User: The target is a DUF6883 domain-containing protein from Acidobacteriota: MKLPNGDKAIVDLAKLLDYCLNPQHPRGRNKARVFASIGIQRAEAEYLRYALLVAAREGEAEPGGATAYGQRYTIDFGLARPSRTVRIRSSWIVRNGEELPRLTSCYVL

The starting binder is an antibody Fv, numbered sequentially along each chain: VH: QVQLQQSGPELVRPGASVKISCKASGYTLKFYSVNWVKQRPGQGLEWIGWILAYFDSIKYNEKFKGKATLTVDKSSSTAFMQLSSLTSEDSAVYFCATELLAGMRYWGQGTTVTVSS VL: DIVMTQAAFSNPVTLGTSASISCRSSKSLVNSDGDNELYWYLQRPGQSPQLLIYRASNRLSGVPDRFSGSGSGTDFALRISRVEAEDVGVYYCGQDLETPYTFGTGTKLELK

Here is the predicted structure of the unmutated complex.
């Protein structure tokens, strides 16, 4: 399915810089290490953000369970790299009382 | 909405060169590979190569090395394929296609090249 | 190079019945993540190819649910339930596991 309101999805750059691509983050550092192994570090945050926005708009979403905080979705997509396409899993939420999906996390599969 | 718009049909003489354009809209072209595919009349699909401009990376099918040259003008969001030393075997429809997210998801309308003796 | 094999024609079908199109690869299309890098395209007369199914079994949004992909490794099939007139065309399987990317020779879907 398409992500609801995916053309208006929210990808907070701070989420990428401080969590997904932060090698010192307690819960995100393993994600950051794997991203770094394919050449995606903090300097590439805008590139990754753009790819996530395209995935939200054009990608195929799998709905997850509703939580106390909202409806969750997962989008797996290919990120083109010179040697191979790398699969990324992105996680999204539409919070209760809101309409727009927000990125919660992403990592290399 | 993602769209790939190709240049119009070409009628060319043997030994000449031709340059086909593929203009992208609805996304940032340099971040995604642009594939080129050949289809001769009544024949199947044959992959020529791809270009990933953000990383200055190009791959060619060995069969098309020396025949095809792939480039991108990032400022105009346009990919190009030049075919050199044309022969009748180069008469075909040529497609550009992008691997946006998974597979060759978006395709141009095709450009017919006719090499007449 | 990975060779993709398809029959040139499907069995002719009556509108509203099912069709099945087979594709076989010369090498397993399973990548290191366990996904099959096999893609199904439809080319209607006079049109560009259109992606229908990605990674063997995943239908793109906007593609009717009467299309389904199956198979793994080297043997794959595209099934079309309730065939409609708009489904007429040539179906290609393609792989992008490794370069050069390759396509099957195409299977023409015909109506009785």
């Amino acid at each position: 399915m398409k992500l609801p309101n995916g053309d208006k999805a929210i990808v907070d750059l701070a989420k990428l810089l401080d969590y997904c691509l932060n090698p010192q983050h307690p819960r995100g550092r393993n994600k950051a290490r794997v991203f770094a192994s394919i050449g995606i570090q903090r300097a590439e945050a805008e590139y990754l953000r753009y790819a996530l926005l395209v995935a939200a708009r054009e990608g195929e979403a799998e709905p997850g369970g509703a939580t106390a905080y909202g409806q969750r979705y997962t989008i797996d997509f290919g990120l083109a790299r010179p040697s191979r396409t790398v699969r990324i899993r992105s996680s999204w939420i539409v919070r209760n009382g809101e309409e727009l999906p927000r990125l919660t996390s992403c990592y290399v599969l | 909405q993602v769209q790939l718009q190709q240049s119009g049909p070409e009628l060319v003489r043997p030994g000449a060169s031709v340059k086909i354009s593929c203009k992208a809209s609805g996304y940032t072209l340099k971040f995604y590979s642009v594939n080129w595919v050949k289809q001769r009349p009544g024949q199947g699909l044959e992959w020529i190569g791809w270009i990933l401009a953000y990383f200055d990376s190009i791959k060619y099918n060995e069969k098309f090395k020396g025949k095809a040259t792939l480039t991108v003008d990032k400022s105009s969001s346009t990919a190009f394929m030049q075919l050199s030393s044309l022969t009748s075997e180069d008469s075909a429809v040529y497609f550009c296609a992008t691997e946006l997210l998974a597979g060759m998801r978006y395709w141009g309308q095709g450009t017919t090249v006719t090499v007449s003796s | 190079d990975i060779v993709m094999t398809q029959a040139a024609f499907s069995n002719p079908v009556t509108l509203g019945t099912s069709a099945s199109i087979s594709c076989r690869s010369s090498k397993s299309l399973v990548n290191s993540d366990g996904d099959n890098e096999l893609y199904w395209y439809l080319q209607r007369p006079g049109q560009s190819p259109q992606l229908l199914i990605y990674r063997a079994s995943n239908r793109l949004s906007g593609v009717p649910d009467r299309f389904s992909g199956s198979g793994s490794g080297t043997d794959f099939a595209l099934r079309i339930s309730r065939v409609e007139a708009e489904d007429v065309g040539v179906y290609y399987c393609g792989q992008d596991l490794e370069t050069p990317y390759t396509f099957g020779t195409g299977t023409k879907l015909e109506l009785k």

Where do they meet?

Reply: The heavy-chain loops cover a target helix bearing Tyr47, Tyr50, Val54 and Glu58, and a strand leading to Pro82. The light chain reaches target Lys2, Glu60 and Arg87. All structures and outcomes here are computed predictions, untested by experiment.

User: Predicted weaker or stronger: the binder with heavy-chain arginine 105 to histidine?

Reply: Weaker, by prediction. In CDR-H3, Arg105 forms a salt bridge with target Glu58 and hydrogen-bonds to its backbone. The variant cannot be placed reliably, but a shorter, mostly neutral histidine probably cannot maintain that pairing.

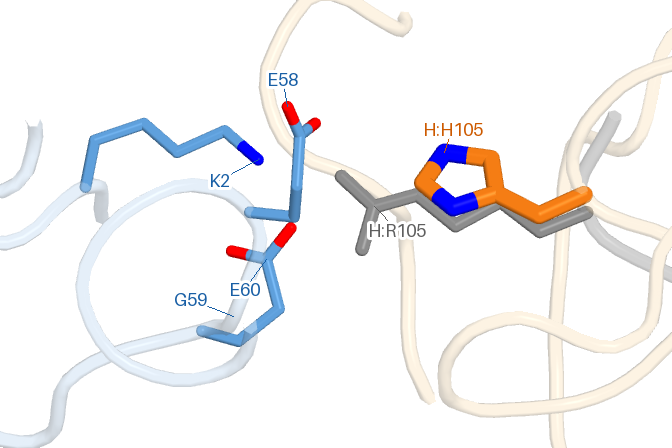
Heavy-chain arginine 105 (gray) to histidine (orange), with target Lys2, Glu58 and Glu60 in blue. Here and below, any dashes link polar atoms that lie close in one sampled model; the text goes by what most predictions agree on, which may be fewer bonds.

User: What's the likely effect of light-chain serine 61 to alanine?

Reply: A loss in binding is expected. This CDR-L2 serine rests against target Lys2 and hydrogen-bonds to Glu60 through both backbone and side chain. Alanine's contacts are uncertain, though the missing hydroxyl is a plausible cause.

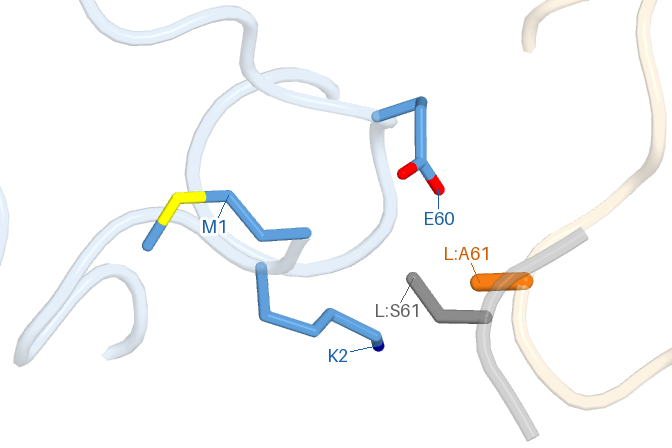
Light-chain serine 61 to alanine, beside target Lys2 and Glu60.

User: Is a variant combining heavy-chain arginine 105 to serine, light-chain tyrosine 54 to asparagine and light-chain serine 61 to arginine predicted to bind more strongly?

Reply: No, it is expected to bind more weakly. The original residues all touch an acidic patch, target Glu58 and Glu60. No dependable arrangement emerges to show whether the new arginine reaches it, and the three effects cannot be separated.

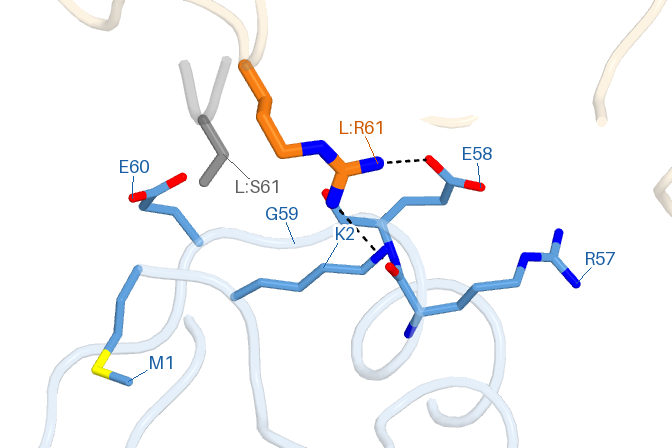
Light-chain serine 61 to arginine, near target Lys2, Glu58 and Glu60.

User: Is the target expected to be bound less tightly after heavy-chain phenylalanine 55 to alanine?

Reply: Yes, less tightly, as modelled, so the starting design remains the current lead. The CDR-H2 ring lies against target Tyr47, Arg81 and Pro82. The variant's placement is unresolved, but a methyl group is unlikely to cover that much surface.

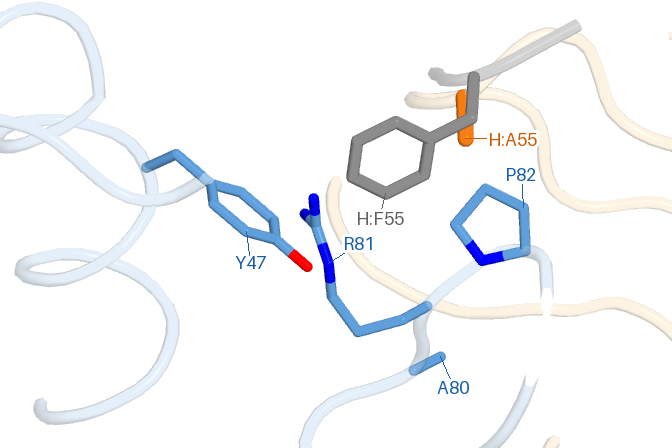
Heavy-chain phenylalanine 55 to alanine, overlaid on the earlier pose with target Tyr47, Arg81 and Pro82.

User: Does heavy-chain leucine 101 to isoleucine weaken the modelled interaction?

Reply: No, the predicted interaction tightens, and this becomes the current lead. Either CDR-H3 residue nestles among target Val54, Ala55, Glu58 and Phe77, with a backbone hydrogen bond to Gly78. Isoleucine also touches target Gly59, so branching nearer the backbone may suit this version of the loop.

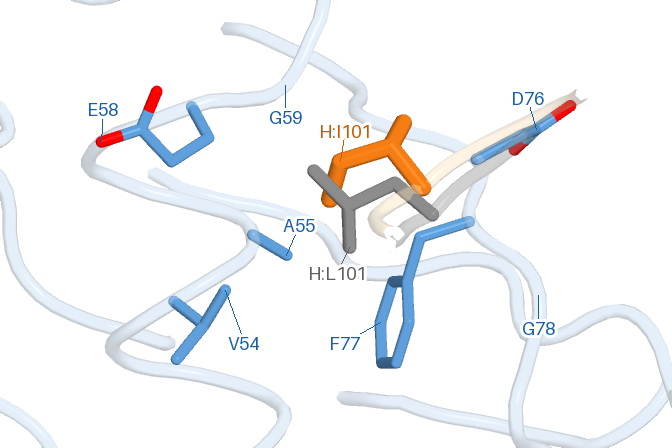
Heavy-chain leucine 101 to isoleucine, among target Val54, Ala55, Gly59 and Phe77.

User: Sort this trial's prediction as stronger, weaker or no change: heavy-chain tyrosine 27 to arginine, serine 33 to proline and serine 57 to tyrosine.

Reply: A much weaker binder is predicted. Heavy-chain Tyr27 and Ser33 only graze the target, while Ser57 meets target Pro82. Proline might distort CDR-H1, or tyrosine might crowd the interface, but without a trustworthy structure both are guesses.

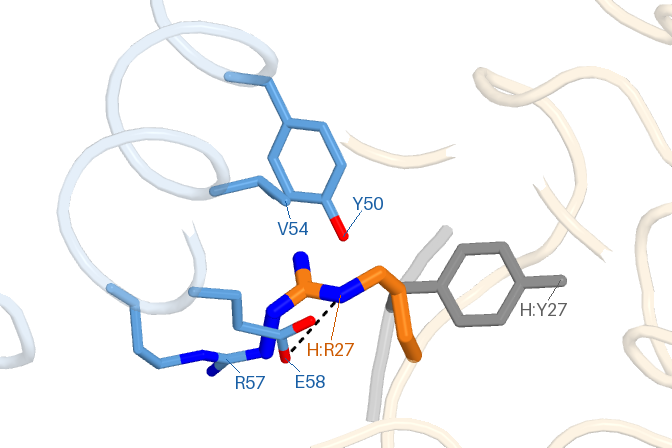
Heavy-chain tyrosine 27 to arginine, near target Tyr50 and Arg57.

User: Predicted weaker or stronger with heavy-chain threonine 28 to valine, phenylalanine 31 to aspartate and arginine 105 to tryptophan?

Reply: Neither, by prediction, so the current lead stays. The old residues engage target Tyr47, Tyr50 and Glu58. The variant sits differently: heavy-chain Asp31 meets target Arg33, while the valine and tryptophan find no lasting partner. The tie therefore says little about whether the original arrangement tolerates these substitutions.

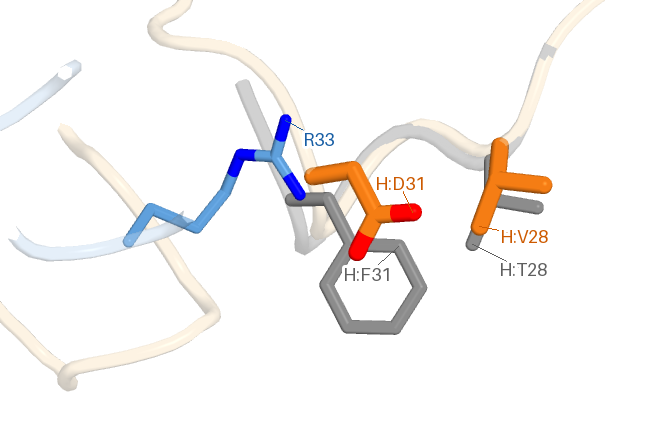
Heavy-chain phenylalanine 31 to aspartate and threonine 28 to valine, with target Arg33 and the old binder overlaid on the new pose.

User: What's the likely effect of heavy-chain tyrosine 54 to phenylalanine?

Reply: A loss in binding is predicted. This CDR-H2 tyrosine leans on target Tyr47, and the variant's position is uncertain. Only the hydroxyl is removed, and it shows no hydrogen bond to the target in the current lead, so the contacts don't explain the loss.

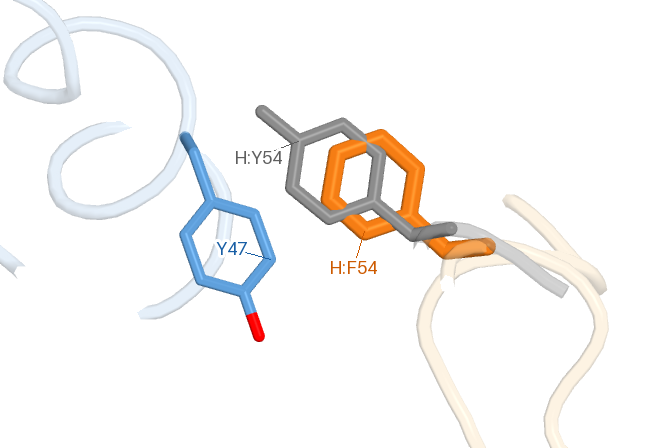
Heavy-chain tyrosine 54 to phenylalanine, beside target Tyr47.

User: Is the heavy-chain serine 33 to tyrosine variant predicted to bind more strongly?

Reply: Yes, it appears to, and it becomes the current lead. Serine hardly reaches target Ala80, whereas tyrosine presses against it and hydrogen-bonds to the backbone of target Arg81 and Thr85. The larger side chain probably spans a gap between CDR-H1 and the target's strands.

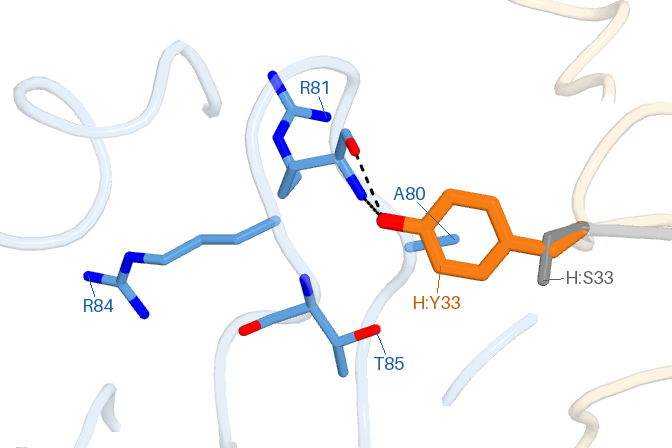
Heavy-chain serine 33 to tyrosine, with target Ala80, Arg81 and Thr85.

User: Is the target predicted to be bound less tightly after heavy-chain tyrosine 54 to phenylalanine, heavy-chain isoleucine 101 to leucine and light-chain asparagine 31 to aspartate?

Reply: Yes, far less tightly, as computed. The heavy-chain positions touch target Tyr47 and the patch around Phe77; the asparagine has no regular partner. The new contacts are unknown. Both incoming heavy-chain residues fare worse in earlier single comparisons, so their costs may add up here.

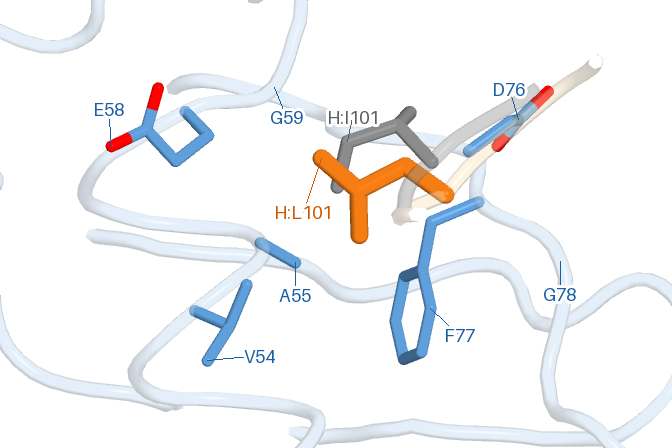
Heavy-chain isoleucine 101 to leucine, among target Val54, Gly59 and Phe77.

User: Does combining heavy-chain threonine 28 to isoleucine, light-chain aspartate 35 to tyrosine and light-chain leucine 60 to methionine weaken the predicted interaction?

Reply: No, the modelled interaction is essentially unaffected, and the substitutions are not kept. Isoleucine stays against target Tyr50 but loses threonine's side-chain hydrogen bond. Tyrosine trades a salt bridge with target Arg87 for a hydrogen bond and packing, while position 60 makes little contact either way. Elsewhere, heavy-chain Ala102 gains a backbone bond to target Gly78, so gains and losses may cancel.

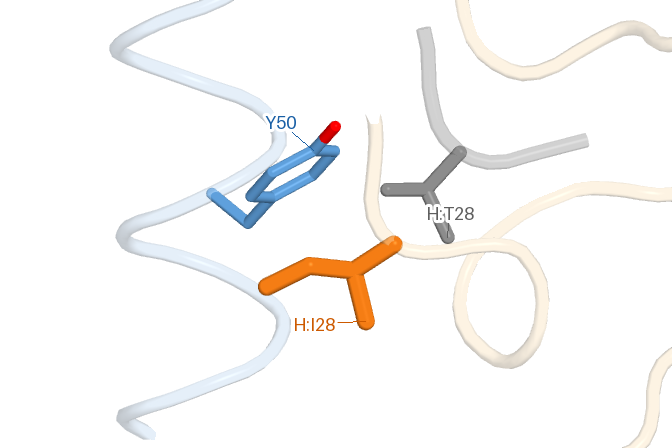
Heavy-chain threonine 28 to isoleucine, beside target Tyr50.

User: Sort the prediction for heavy-chain tyrosine 33 to glutamine: stronger binder, weaker binder or no change?

Reply: A far weaker binder, by prediction. Tyrosine supplies both a ring against target Ala80 and hydrogen bonds to the target backbone. The variant has no well-defined placement, but since glutamine can also hydrogen-bond, the ring's reach and rigidity probably matter.

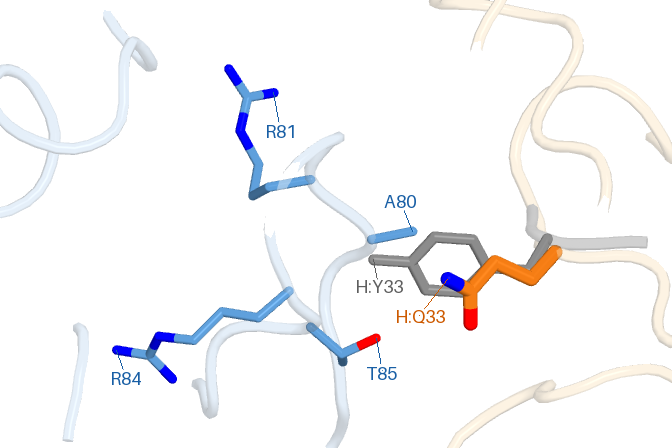
Heavy-chain tyrosine 33 to glutamine, with target Ala80, Arg81 and Thr85.

User: Predicted weaker or stronger with heavy-chain phenylalanine 55 to arginine, heavy-chain leucine 100 to proline and light-chain serine 61 to asparagine?

Reply: Much weaker, as modelled. The replaced residues touch separate spots, including target Tyr47, Val54 and Glu60, respectively. Proline also removes a backbone hydrogen-bond donor and could bend CDR-H3, but the new geometry is unresolved and no substitution can be singled out.

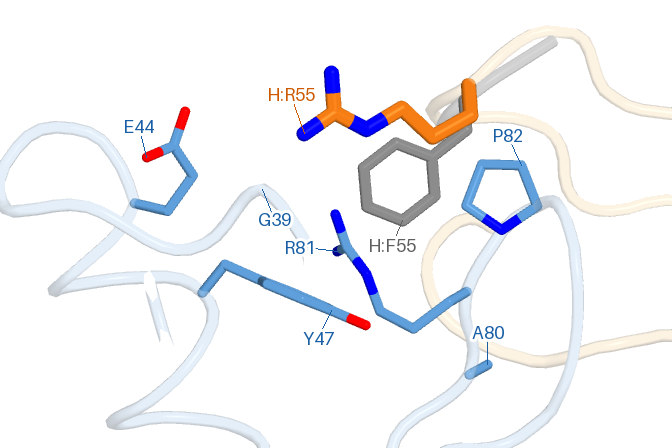
Heavy-chain phenylalanine 55 to arginine, overlaid on the earlier pose with target Glu44, Tyr47 and Arg81.

User: What's the likely effect of heavy-chain leucine 52 to glutamine, glutamate 99 to glutamine and isoleucine 101 to leucine?

Reply: A large gain in binding is expected, making this the current lead. Heavy-chain Gln52 gives up leucine's contacts with target Ala80 and Arg81, while Gln99 settles against that alanine, where glutamate only brushes target Thr85. The restored leucine keeps target Val54, Ala55 and Phe77, exchanging Glu58 and Gly59 for Leu79. The backbone bond to target Gly78 passes to heavy-chain Ala102.

Removing a charge may let CDR-H3 sit more comfortably on this nonpolar surface, although the trial isolates no substitution. Leucine's earlier disadvantage may depend on its neighbours, or simply be outweighed.

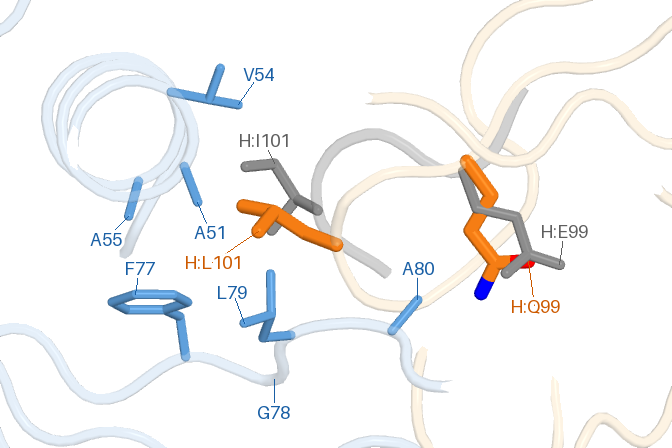
Heavy-chain isoleucine 101 to leucine and glutamate 99 to glutamine, with target Phe77, Leu79 and Ala80 and the old binder overlaid on the new pose.

User: Is stronger binding predicted with heavy-chain phenylalanine 31 to tyrosine, heavy-chain tyrosine 54 to phenylalanine and light-chain leucine 60 to alanine?

Reply: No, it appears comparable, and the current lead stands. Both rings keep their packing around target Tyr47, and light-chain position 60 stays disengaged. Heavy-chain position 54 loses the hydrogen bond it now makes to the backbone of target Ala43, while light-chain Glu37 gains packing against target Thr85. Why losing the hydroxyl is tolerated here is unclear.

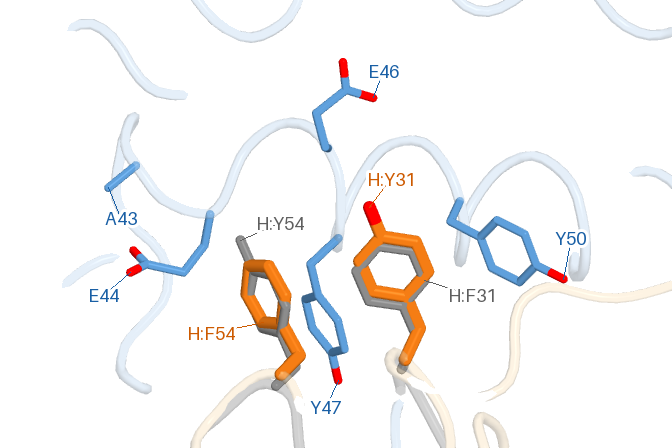
Heavy-chain phenylalanine 31 to tyrosine and tyrosine 54 to phenylalanine, with target Ala43, Tyr47 and Tyr50.

User: Is the target expected to be bound less tightly after heavy-chain phenylalanine 31 to leucine, heavy-chain tyrosine 54 to glutamate and light-chain leucine 97 to tyrosine?

Reply: Yes, far weaker binding is predicted. Two rings covering the target helix disappear, whereas the light-chain leucine only skims target Ser83. No reliable structure emerges, but lost aromatic packing and repulsion between the new glutamate and target Glu44 are plausible contributors.

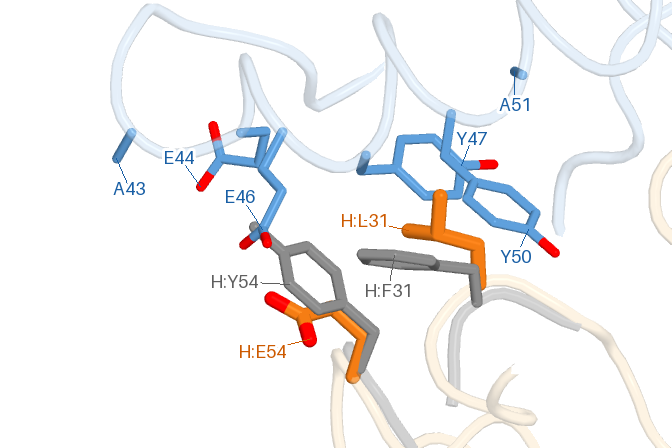
Heavy-chain phenylalanine 31 to leucine and tyrosine 54 to glutamate, overlaid on the earlier pose with target Glu44, Tyr47 and Tyr50.

User: Does heavy-chain phenylalanine 31 to tyrosine alone weaken the computed interaction?

Reply: No, the predicted interaction is about the same, so phenylalanine stays. Tyrosine drops the contact with target Glu46 but still lies against Tyr47 and Tyr50, suggesting that the shared ring does the work.

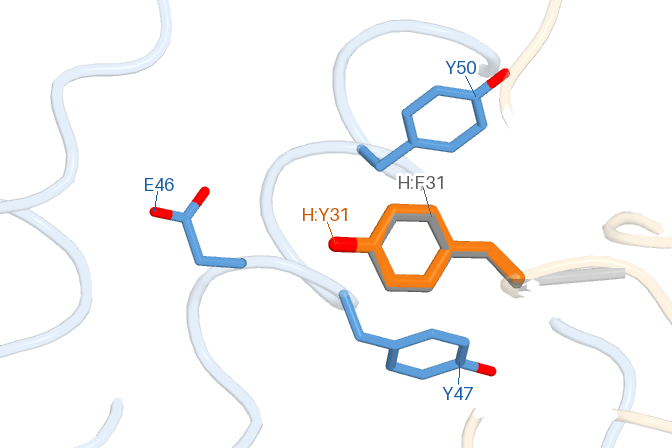
Heavy-chain phenylalanine 31 to tyrosine, beside target Glu46, Tyr47 and Tyr50.

User: Sort this trial's prediction as stronger, weaker or no change: heavy-chain phenylalanine 55 to arginine, light-chain glutamate 37 to arginine and light-chain arginine 55 to lysine.

Reply: Much weaker, by prediction. Heavy-chain Arg55 gains a salt bridge with target Glu44, but loses the ring's contact with Tyr47 and brings positive charge near Arg81. Light-chain Arg37 touches target Thr85 without glutamate's hydrogen bond, and light-chain Lys55 leaves a like charge near target Arg87. Light-chain Asp33 also loses its salt bridge with target Arg84. Together, the added positive charges probably suit these arginine-rich strands poorly.

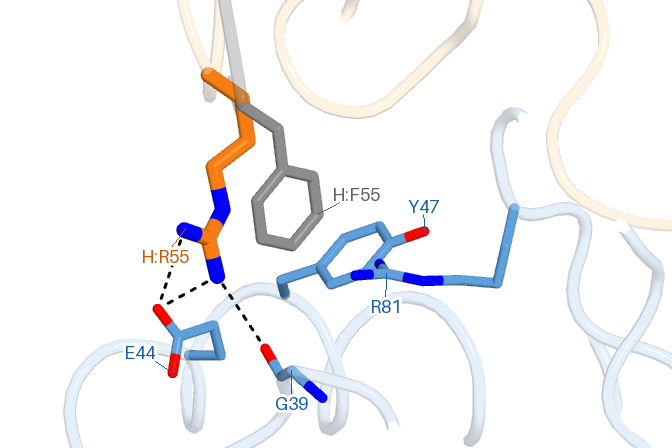
Heavy-chain phenylalanine 55 to arginine, with target Gly39, Glu44, Tyr47 and Arg81.

User: Which design is best overall?

Reply: The one carrying heavy-chain serine 33 to tyrosine, leucine 52 to glutamine and glutamate 99 to glutamine, with position 101 back at leucine. It is predicted to bind far more strongly than the start.

Its sequence is: VH: QVQLQQSGPELVRPGASVKISCKASGYTLKFYYVNWVKQRPGQGLEWIGWIQAYFDSIKYNEKFKGKATLTVDKSSSTAFMQLSSLTSEDSAVYFCATQLLAGMRYWGQGTTVTVSS VL: DIVMTQAAFSNPVTLGTSASISCRSSKSLVNSDGDNELYWYLQRPGQSPQLLIYRASNRLSGVPDRFSGSGSGTDFALRISRVEAEDVGVYYCGQDLETPYTFGTGTKLELK

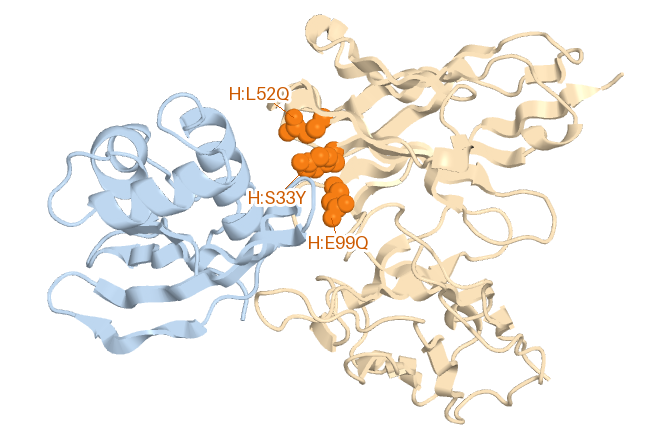
The final complex, with the target pale blue, the binder pale orange and side chains that differ from the start as orange spheres.

User: What does this target want from a binder?

Reply: The predictions favor aromatic rings at heavy-chain positions 31, 54 and 55 around target Tyr47, and tyrosine at heavy-chain 33 against target Ala80. Heavy-chain 100 and 101 suit aliphatic side chains between helix and strand, with the loop's backbone bonding to target Gly78 and Ala80. Glutamines at heavy-chain 52 and 99 are supported only as a set with Leu101.

At the edges, the predictions favor polar partners: heavy-chain Arg105 for target Glu58, light-chain Ser61 near target Lys2, and light-chain Asp33, Asp35 and Glu37 facing target Arg84, Arg87 and Thr85, although tyrosine at light-chain 35 is tolerated in one combination. They argue against removing the rings and, from combined substitutions only, against prolines in the contacting heavy-chain loops or extra positive charge beside the target's arginines.